This site on PITH domain-containing protein 1 poses a mixed chemical problem. It consists mostly of loops, where acidic and basic side chains lie among hydrophobic ones, so a binder must cover nonpolar surface while accommodating charges that are otherwise satisfied by water.

The target sequence is: MAHGHGPGRCCCCGEEAAERGSAWGLYLRIDRQRLQCLNERREGSGATVFRPWEERDCGSWFVESDDDEELLFNIPFTGSVKLKGVMVMGEDDGTHPAEMRLFRNIPHMSFDDTAKEPEQTFSLSRDPLGQLEYPTKIARFSNVYHLSMHFPKNFGAETTKIFYIGLKGEWTEAHRHEVTICNYEASANPADHKLEQITPQTHFIS

The starting design is a 76-residue minibinder that meets the site with two helices: PSEFEREKMSLMRFYKANYRYLMRNLRGNQMRLAALQAMDQSAAVKAEIKKTRDKIRRFREKMALTRRKMAALAAQ

A model of the two together, with the target as the first chain:
């Protein structure tokens, strides 16, 4: 916003029209602190693929799978989402995912859980330029708080790379109880003190 | 159980499932490494050994991270 005040100044009533961004705006509604990407090679890289559509072809931000071709995203939203479309950008080679299976409202999906029936399955084409939209069956995606995206196979490489995931749809702020769980970072430990450091002192393996 | 306790249980179940997944893959790669070490040590076999050792290192790092996340969650 430029200056608008002062004698002799014209009010800026021309709108910079808000083609404010593309219809691919649901990335703004992701609770990034709780986003999970299983089998990512580099910790945190899965989150980098959700960004403004205008930045979709940035080659520096991508996730690569680690031990095989599979990737699984658990995407929590900050409200209720009506998911209308998905875009998936990869390279024009064997590392591009070939199939996408969508699951709804399973908060912490593991690979064991992918045996469940998905809400919708897509056969993906290689889309290095971000030109393909995969429309959802909207009636099945009209109250999404958690979206899980499973990429079980690619076009023949040992690993899968995804550079961008676009999520198209509508968002409604929905009232939910907030549940605060401290992530493993510099968060305070709520058990005793608000100490800075997290120290793994407990064995979870029998 | 409270909503906090349900979320904590759900997340702990998730970490445990992921840890088991990582452990299965670590074991599989350790077996592959042993098999490769028993072969004639051509350049191709040596390259595969290096790749397999790198995978084993990454699995161990992820398992350690998962244990730390579980410990931090249990303390809440």
């Amino acid at each position: 916003m430029a200056h608008g005040h002062g004698p002799g100044r014209c009010c800026c009533c021309g709108e910079e029209a808000a083609e404010r961004g593309s219809a691919w705006g649901l990335y703004l509604r992701i609770d990034r602190q709780r986003l999970q990407c299983l089998n990512e090679r580099r910790e945190g890289s899965g989150a980098t693929v959700f960004r403004p559509w205008e930045e979709r072809d940035c080659g520096s931000w991508f996730v690569e799978s680690d031990d095989d071709e599979e990737l699984l995203f658990n995407i929590p939203f900050t409200g209720s989402v009506k998911l209308k479309g998905v875009m998936v950008m990869g390279e024009d080679d064997g590392t591009h995912p070939a199939e996408m299976r969508l699951f709804r409202n399973i908060p912490h999906m593991s690979f064991d859980d992918t045996a469940k029936e998905p809400e919708q399955t897509f056969s993906l084409s290689r889309d290095p330029l971000g030109q393909l939209e995969y429309p959802t069956k909207i009636a099945r995606f009209s109250n999404v708080y958690h979206l899980s995206m499973h990429f079980p196979k690619n076009f023949g490489a040992e690993t899968t790379k995804i550079f961008y995931i676009g999520l198209k749809g509508e968002w409604t702020e929905a009232h939910r109880h907030e549940v605060t769980i401290c992530n493993y970072e510099a968060s305070a430990n709520p058990a005793d003190h608000k100490l800075e450091q997290i120290t793994p002192q407990t064995h979870f393996i029998s | 159980p409270s909503e906090f306790e349900r979320e904590k249980m759900s997340l702990m179940r998730f970490y445990k499932a992921n840890y088991r997944y990582l452990m299965r893959n670590l074991r599989g790669n350790q077996m592959r490494l042993a098999a490769l070490q028993a072969m004639d040590q051509s350049a191709a076999v040596k390259a595969e050994i290096k790749k397999t050792r790198d995978k084993i290192r990454r699995f161990r790092e992820k398992m350690a991270l998962t244990r730390r996340k579980m410990a931090a969650l249990a303390a809440q």

All structures and effects on binding described here are inferred by computation, and none is measured. Each mutant is made from and compared with the incumbent, the best design so far. Mutated residues belong to the binder, and the residues they contact belong to the target.

## A17→S, N18→F, K62→E

On helix 1, A17 grazes target S110 and N18 grazes L38. On helix 2, K62 forms a salt bridge with D66 and a hydrogen bond to the E40 backbone. The mutant is predicted to bind far worse, and cannot be placed reliably. Repulsion between the new glutamate and D66 is plausible, although the other mutations may contribute.

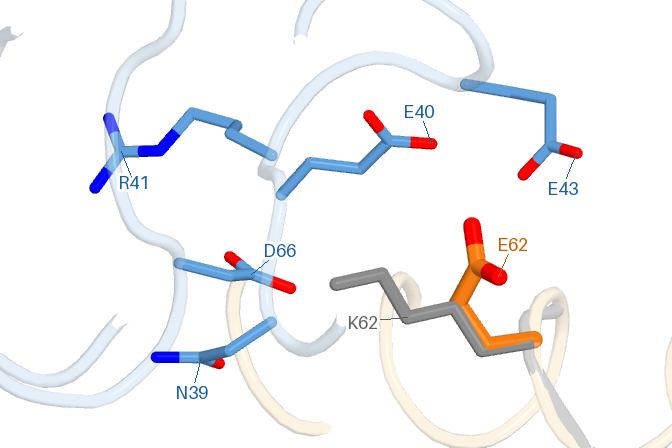
K62→E is overlaid on the incumbent's pose near target E40 and D66, with the old side chain gray, the new one orange and target residues blue. Dashes in these pictures mark polar contacts in a single prediction; only those that persist from model to model count as bonds in the text.

## E3→K, F14→I, L65→F

On helix 1, E3 rests against target V179, and F14 against Q36, L38, H108 and M109. On helix 2, L65 meets E43 and Y184. Together the mutations are predicted to be very harmful. No dependable complex emerges, so the charge reversal cannot be separated from the two changes in hydrophobic shape.

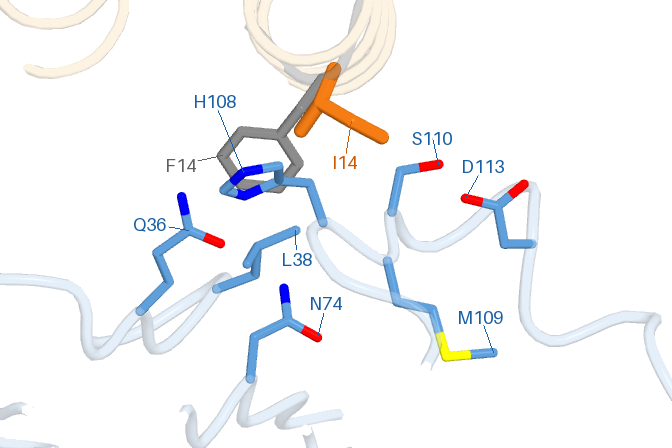
F14→I is overlaid on the incumbent's pose among target Q36, L38, H108 and M109.

## E7→D

E7, on helix 1, pairs with target R34, hydrogen-bonds to H108 and lies against V179 and I181. Shortening it is predicted to be harmful. The binder shifts, aspartate keeps only the salt bridge, and binder E3 leaves V179. Glutamate's extra methylene probably supplies the reach needed to engage several partners at once.

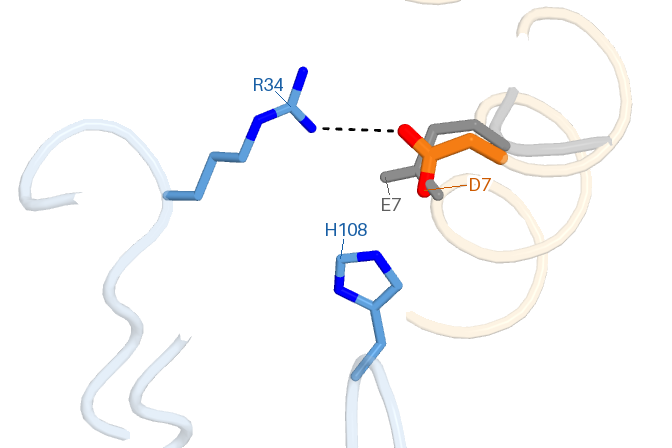
E7→D is shown with target R34 and H108, the old binder superposed on the new pose.

## E3→I, K62→W, R68→I

E3 contacts target V179, K62 engages D66 and the E40 backbone, and R68, on helix 2, both touches and hydrogen-bonds to Y184. Much worse binding is predicted, with no credible binding geometry. Losing two basic side chains and their polar contacts could explain this, but no single mutation is isolated.

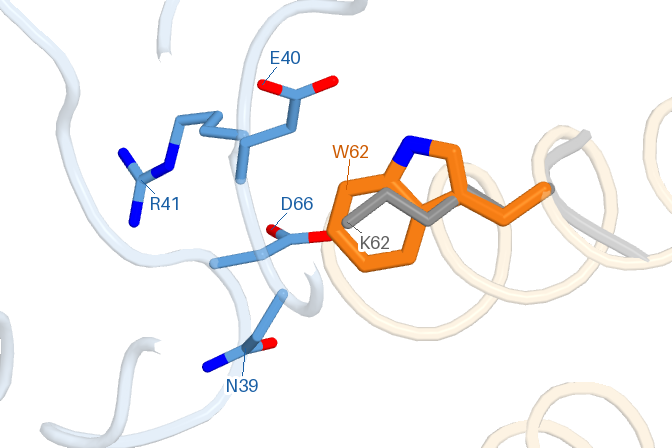
K62→W is overlaid on the incumbent's pose beside target E40, R41 and D66.

## F14→Y

This mutation adds a hydroxyl to the ring lying against target Q36, L38, H108 and M109. It is predicted to be harmless but no improvement, and the starting design remains the incumbent. In a shifted pose, tyrosine keeps those contacts and hydrogen-bonds to Q36, while binder R13 pairs with target D113. The new interactions may only repay the cost of removing water from the polar groups.

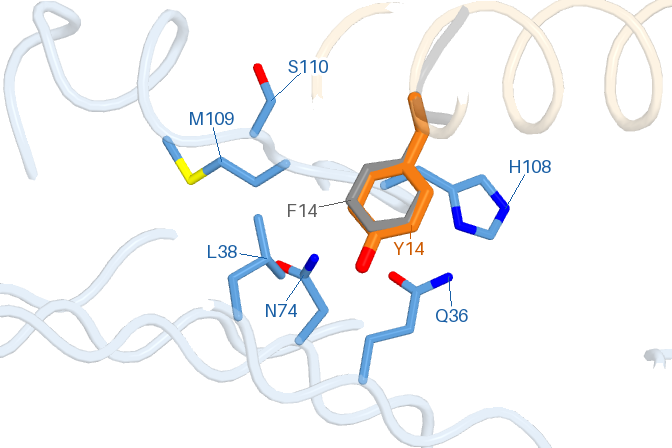
F14→Y is shown with target Q36, L38, H108 and M109, the old binder superposed on the new pose.

## F14→L, Y21→N, R27→K

Along helix 1, F14 covers the patch around target L38 and H108, Y21 rests on F111, and R27 has no lasting partner. This mutant is predicted to bind better and becomes the incumbent, carrying all three mutations forward.

Leucine contacts L38, H108 and S110, N21 only brushes F111, and K27 stays free. As the pose shifts, binder E7, N18 and K62 gain packing against target H108, L38 and R41, respectively, while binder R24 loses its salt bridge to D112. Smaller side chains may let the helix settle more favorably, although the gain cannot be assigned to one mutation.

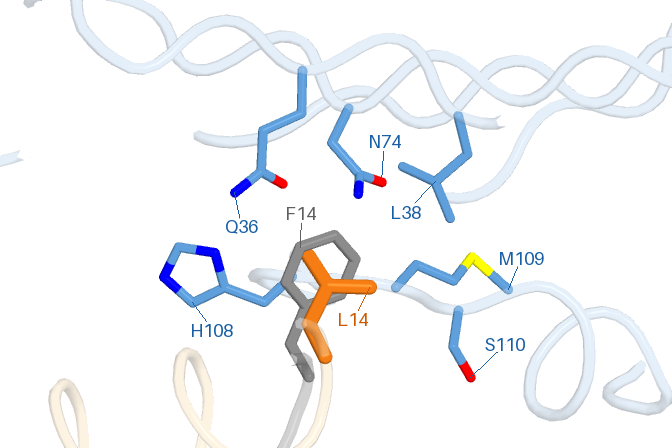
F14→L is shown among target Q36, L38, H108, M109 and S110.

## Q76→L

Q76, the terminal residue beyond helix 2, touches target C182 and hydrogen-bonds to its backbone. Predicted binding is essentially unchanged, and the mutation is not kept. Leucine merely grazes I181, and binder E7 loses contact with V179. The hydrogen bond may be worth little at a potentially mobile chain end.

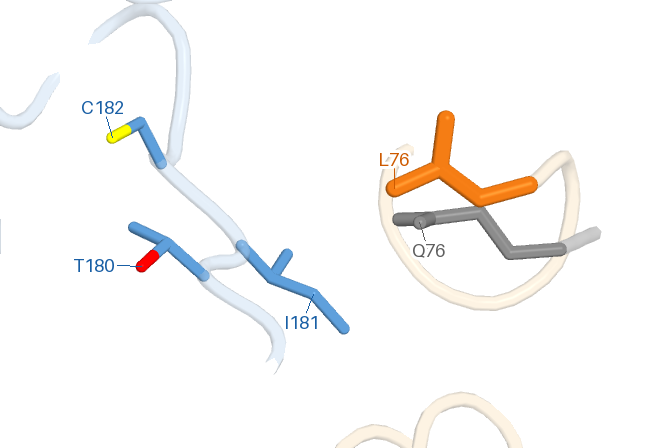
Q76→L is shown beside target T180, I181 and C182.

## N18→Y

In the incumbent, N18 of helix 1 sits against target L38. Tyrosine here is predicted to be very harmful and leaves the binder without a reliable placement. The ring is probably too bulky for the space, which would also fit the earlier mutant containing N18→F.

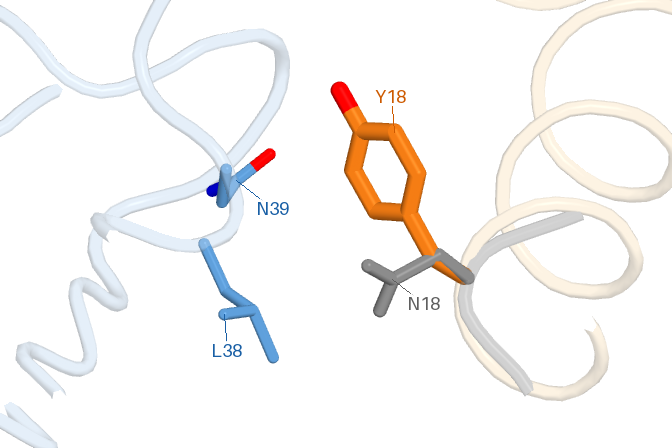
N18→Y is overlaid on the incumbent's pose near target L38 and N39.

## E3→H, E7→F, K55→R

E3 now only skims target V179, whereas E7 engages R34, H108, V179 and I181. K55, on helix 2, bridges D67 and E158. The combination is predicted to bind far worse and yields no trustworthy complex. The sensitivity of E7 to shortening makes its replacement a reasonable suspect, without clearing the other two mutations.

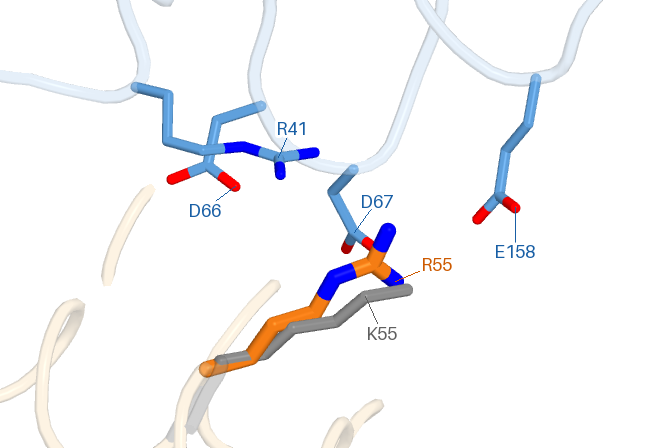
K55→R is overlaid on the incumbent's pose near target D66, D67 and E158.

## K69→R

K69, on helix 2, pairs with target E43 and leans on Y184. The exchange is predicted to be neutral, so lysine stays. Arginine preserves the salt bridge but loses the Y184 contact, and binder Q76 no longer packs against C182. Charge seems to matter more here than exact shape.

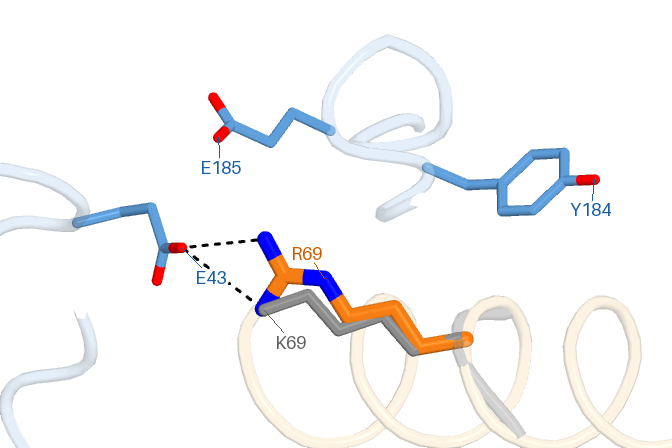
K69→R is shown with target E43, Y184 and E185, the old binder superposed on the new pose.

## N25→R

N25, on helix 1, scarcely reaches target D67. Arginine is predicted to be helpful, and this mutant becomes the incumbent. The new side chain forms salt bridges with both D67 and D68. Its length and positive charge probably turn a marginal contact into a useful attachment to the acidic loop.

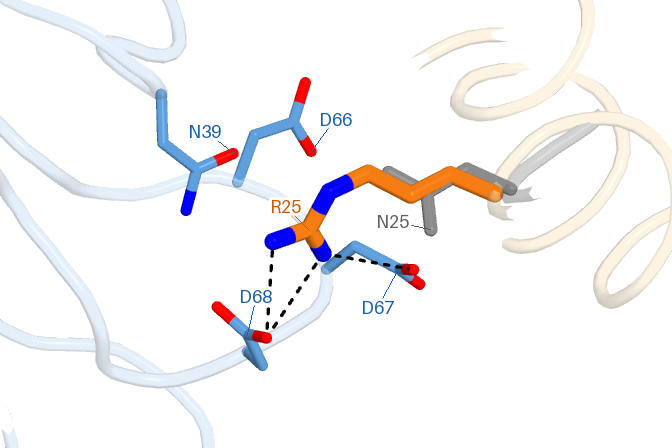
N25→R is shown near target N39, D66, D67 and D68.

## R58→W

R58, on helix 2, pairs with target D66 but also lies against the like-charged R41. With tryptophan, the design is predicted to bind much worse. The ring contacts both residues and hydrogen-bonds to D66, and binder R25 gains a hydrogen bond to N39. However, binder N29 loses its hydrogen bond to D67, and binder K55 loses its D67 packing and E158 salt bridge. The missing charge and disturbed neighbors apparently outweigh any relief from repulsion.

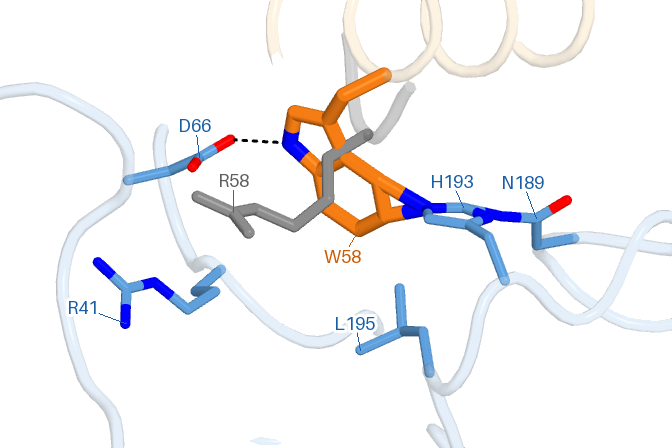
R58→W is shown near target R41, D66 and N189.

## R20→H

R20, on helix 1, makes only glancing contact with target D112. The mutation is predicted to be harmless, with no gain, and is not retained. Histidine finds no steady partner, consistent with a peripheral position that contributes little.

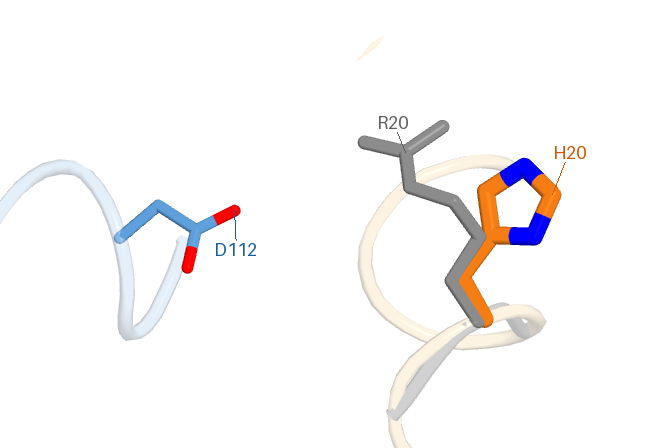
R20→H is shown with target D112.

## R58→N

A small amide replaces the arginine that pairs with target D66 and abuts R41. The prediction is for worse binding. Asparagine hydrogen-bonds to D66 but leaves R41, and binder K55 loses its packing against D67. Since both large and small neutral replacements are unfavorable, the salt bridge probably earns its place despite the nearby positive charge.

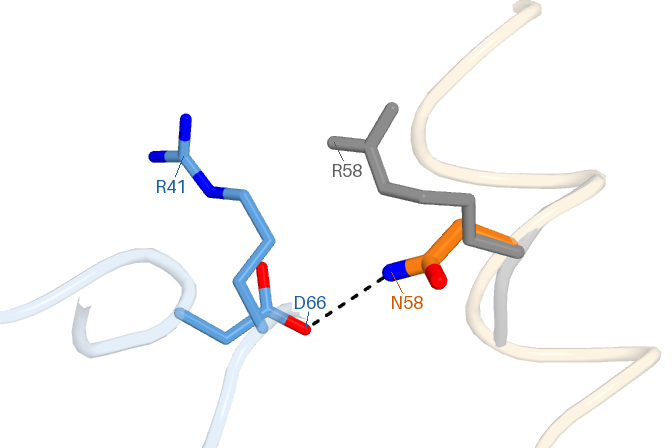
R58→N is shown with target R41 and D66, the old binder superposed on the new pose.

## R25→Y

R25 links helix 1 to target D67 and D68 through salt bridges. Replacing it with tyrosine is predicted to be harmful. The ring touches both aspartates and hydrogen-bonds to D68, and binder R20 gains a salt bridge to D112, but binder K55 loses its D67 packing and E158 pairing. Reaching this loop without a positive charge appears insufficient.

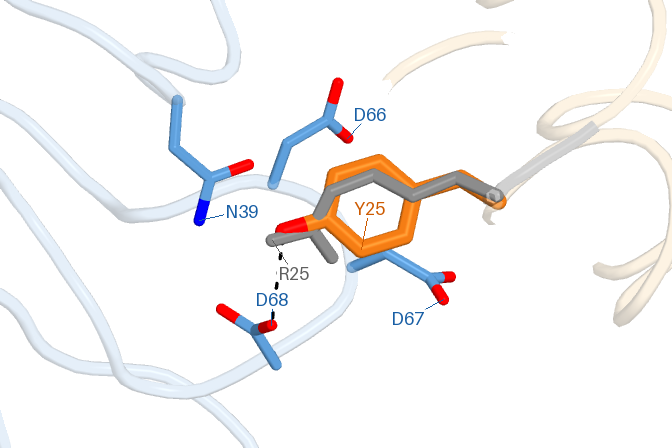
R25→Y is shown near target N39, D66, D67 and D68.

## The resulting interface

The best design overall carries F14→L, Y21→N, N25→R and R27→K. It is predicted to bind far better than the starting design, and its interface is modeled with confidence.

Its sequence is: PSEFEREKMSLMRLYKANYRNLMRRLKGNQMRLAALQAMDQSAAVKAEIKKTRDKIRRFREKMALTRRKMAALAAQ

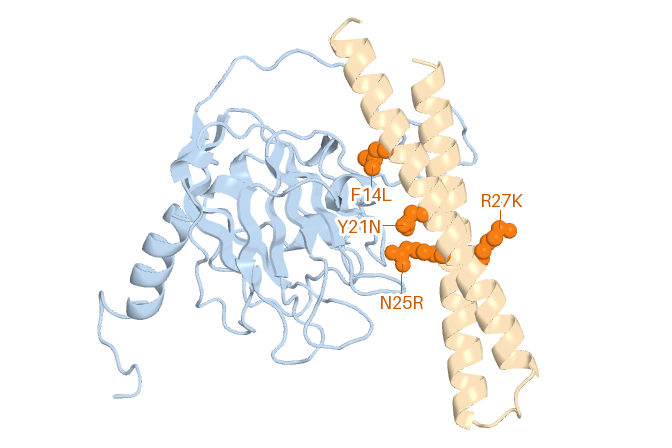
The final complex shows the target in pale blue and the binder in pale orange, with side chains that differ from the start as orange spheres.

The predictions favor long, basic side chains facing the target's acidic loops: binder R25 at D67 and D68, R58 and K62 at D66, K55 at D67 and E158, and K51 at E158. Single mutations support this most directly at positions 25 and 58. At position 69, either lysine or arginine serves target E43.

On helix 1, they favor glutamate at position 7, long enough to reach target H108, V179 and I181, and a compact residue such as asparagine at 18. Position 14 supplies nonpolar contact with target L38 and H108, though leucine's advantage there appears only alongside other mutations. Binder F4 and L73 cover target I181, and L65, R68 and A72 meet Y184, but none of these is tested alone. Positions 20 and 76 appear more tolerant.

The predictions argue against shortening binder E7, placing an aromatic ring at position 18, or exchanging the arginines at 25 and 58 for neutral residues, even ones that can hydrogen-bond. Less certainly, they also disfavor removing the positive charge at 62.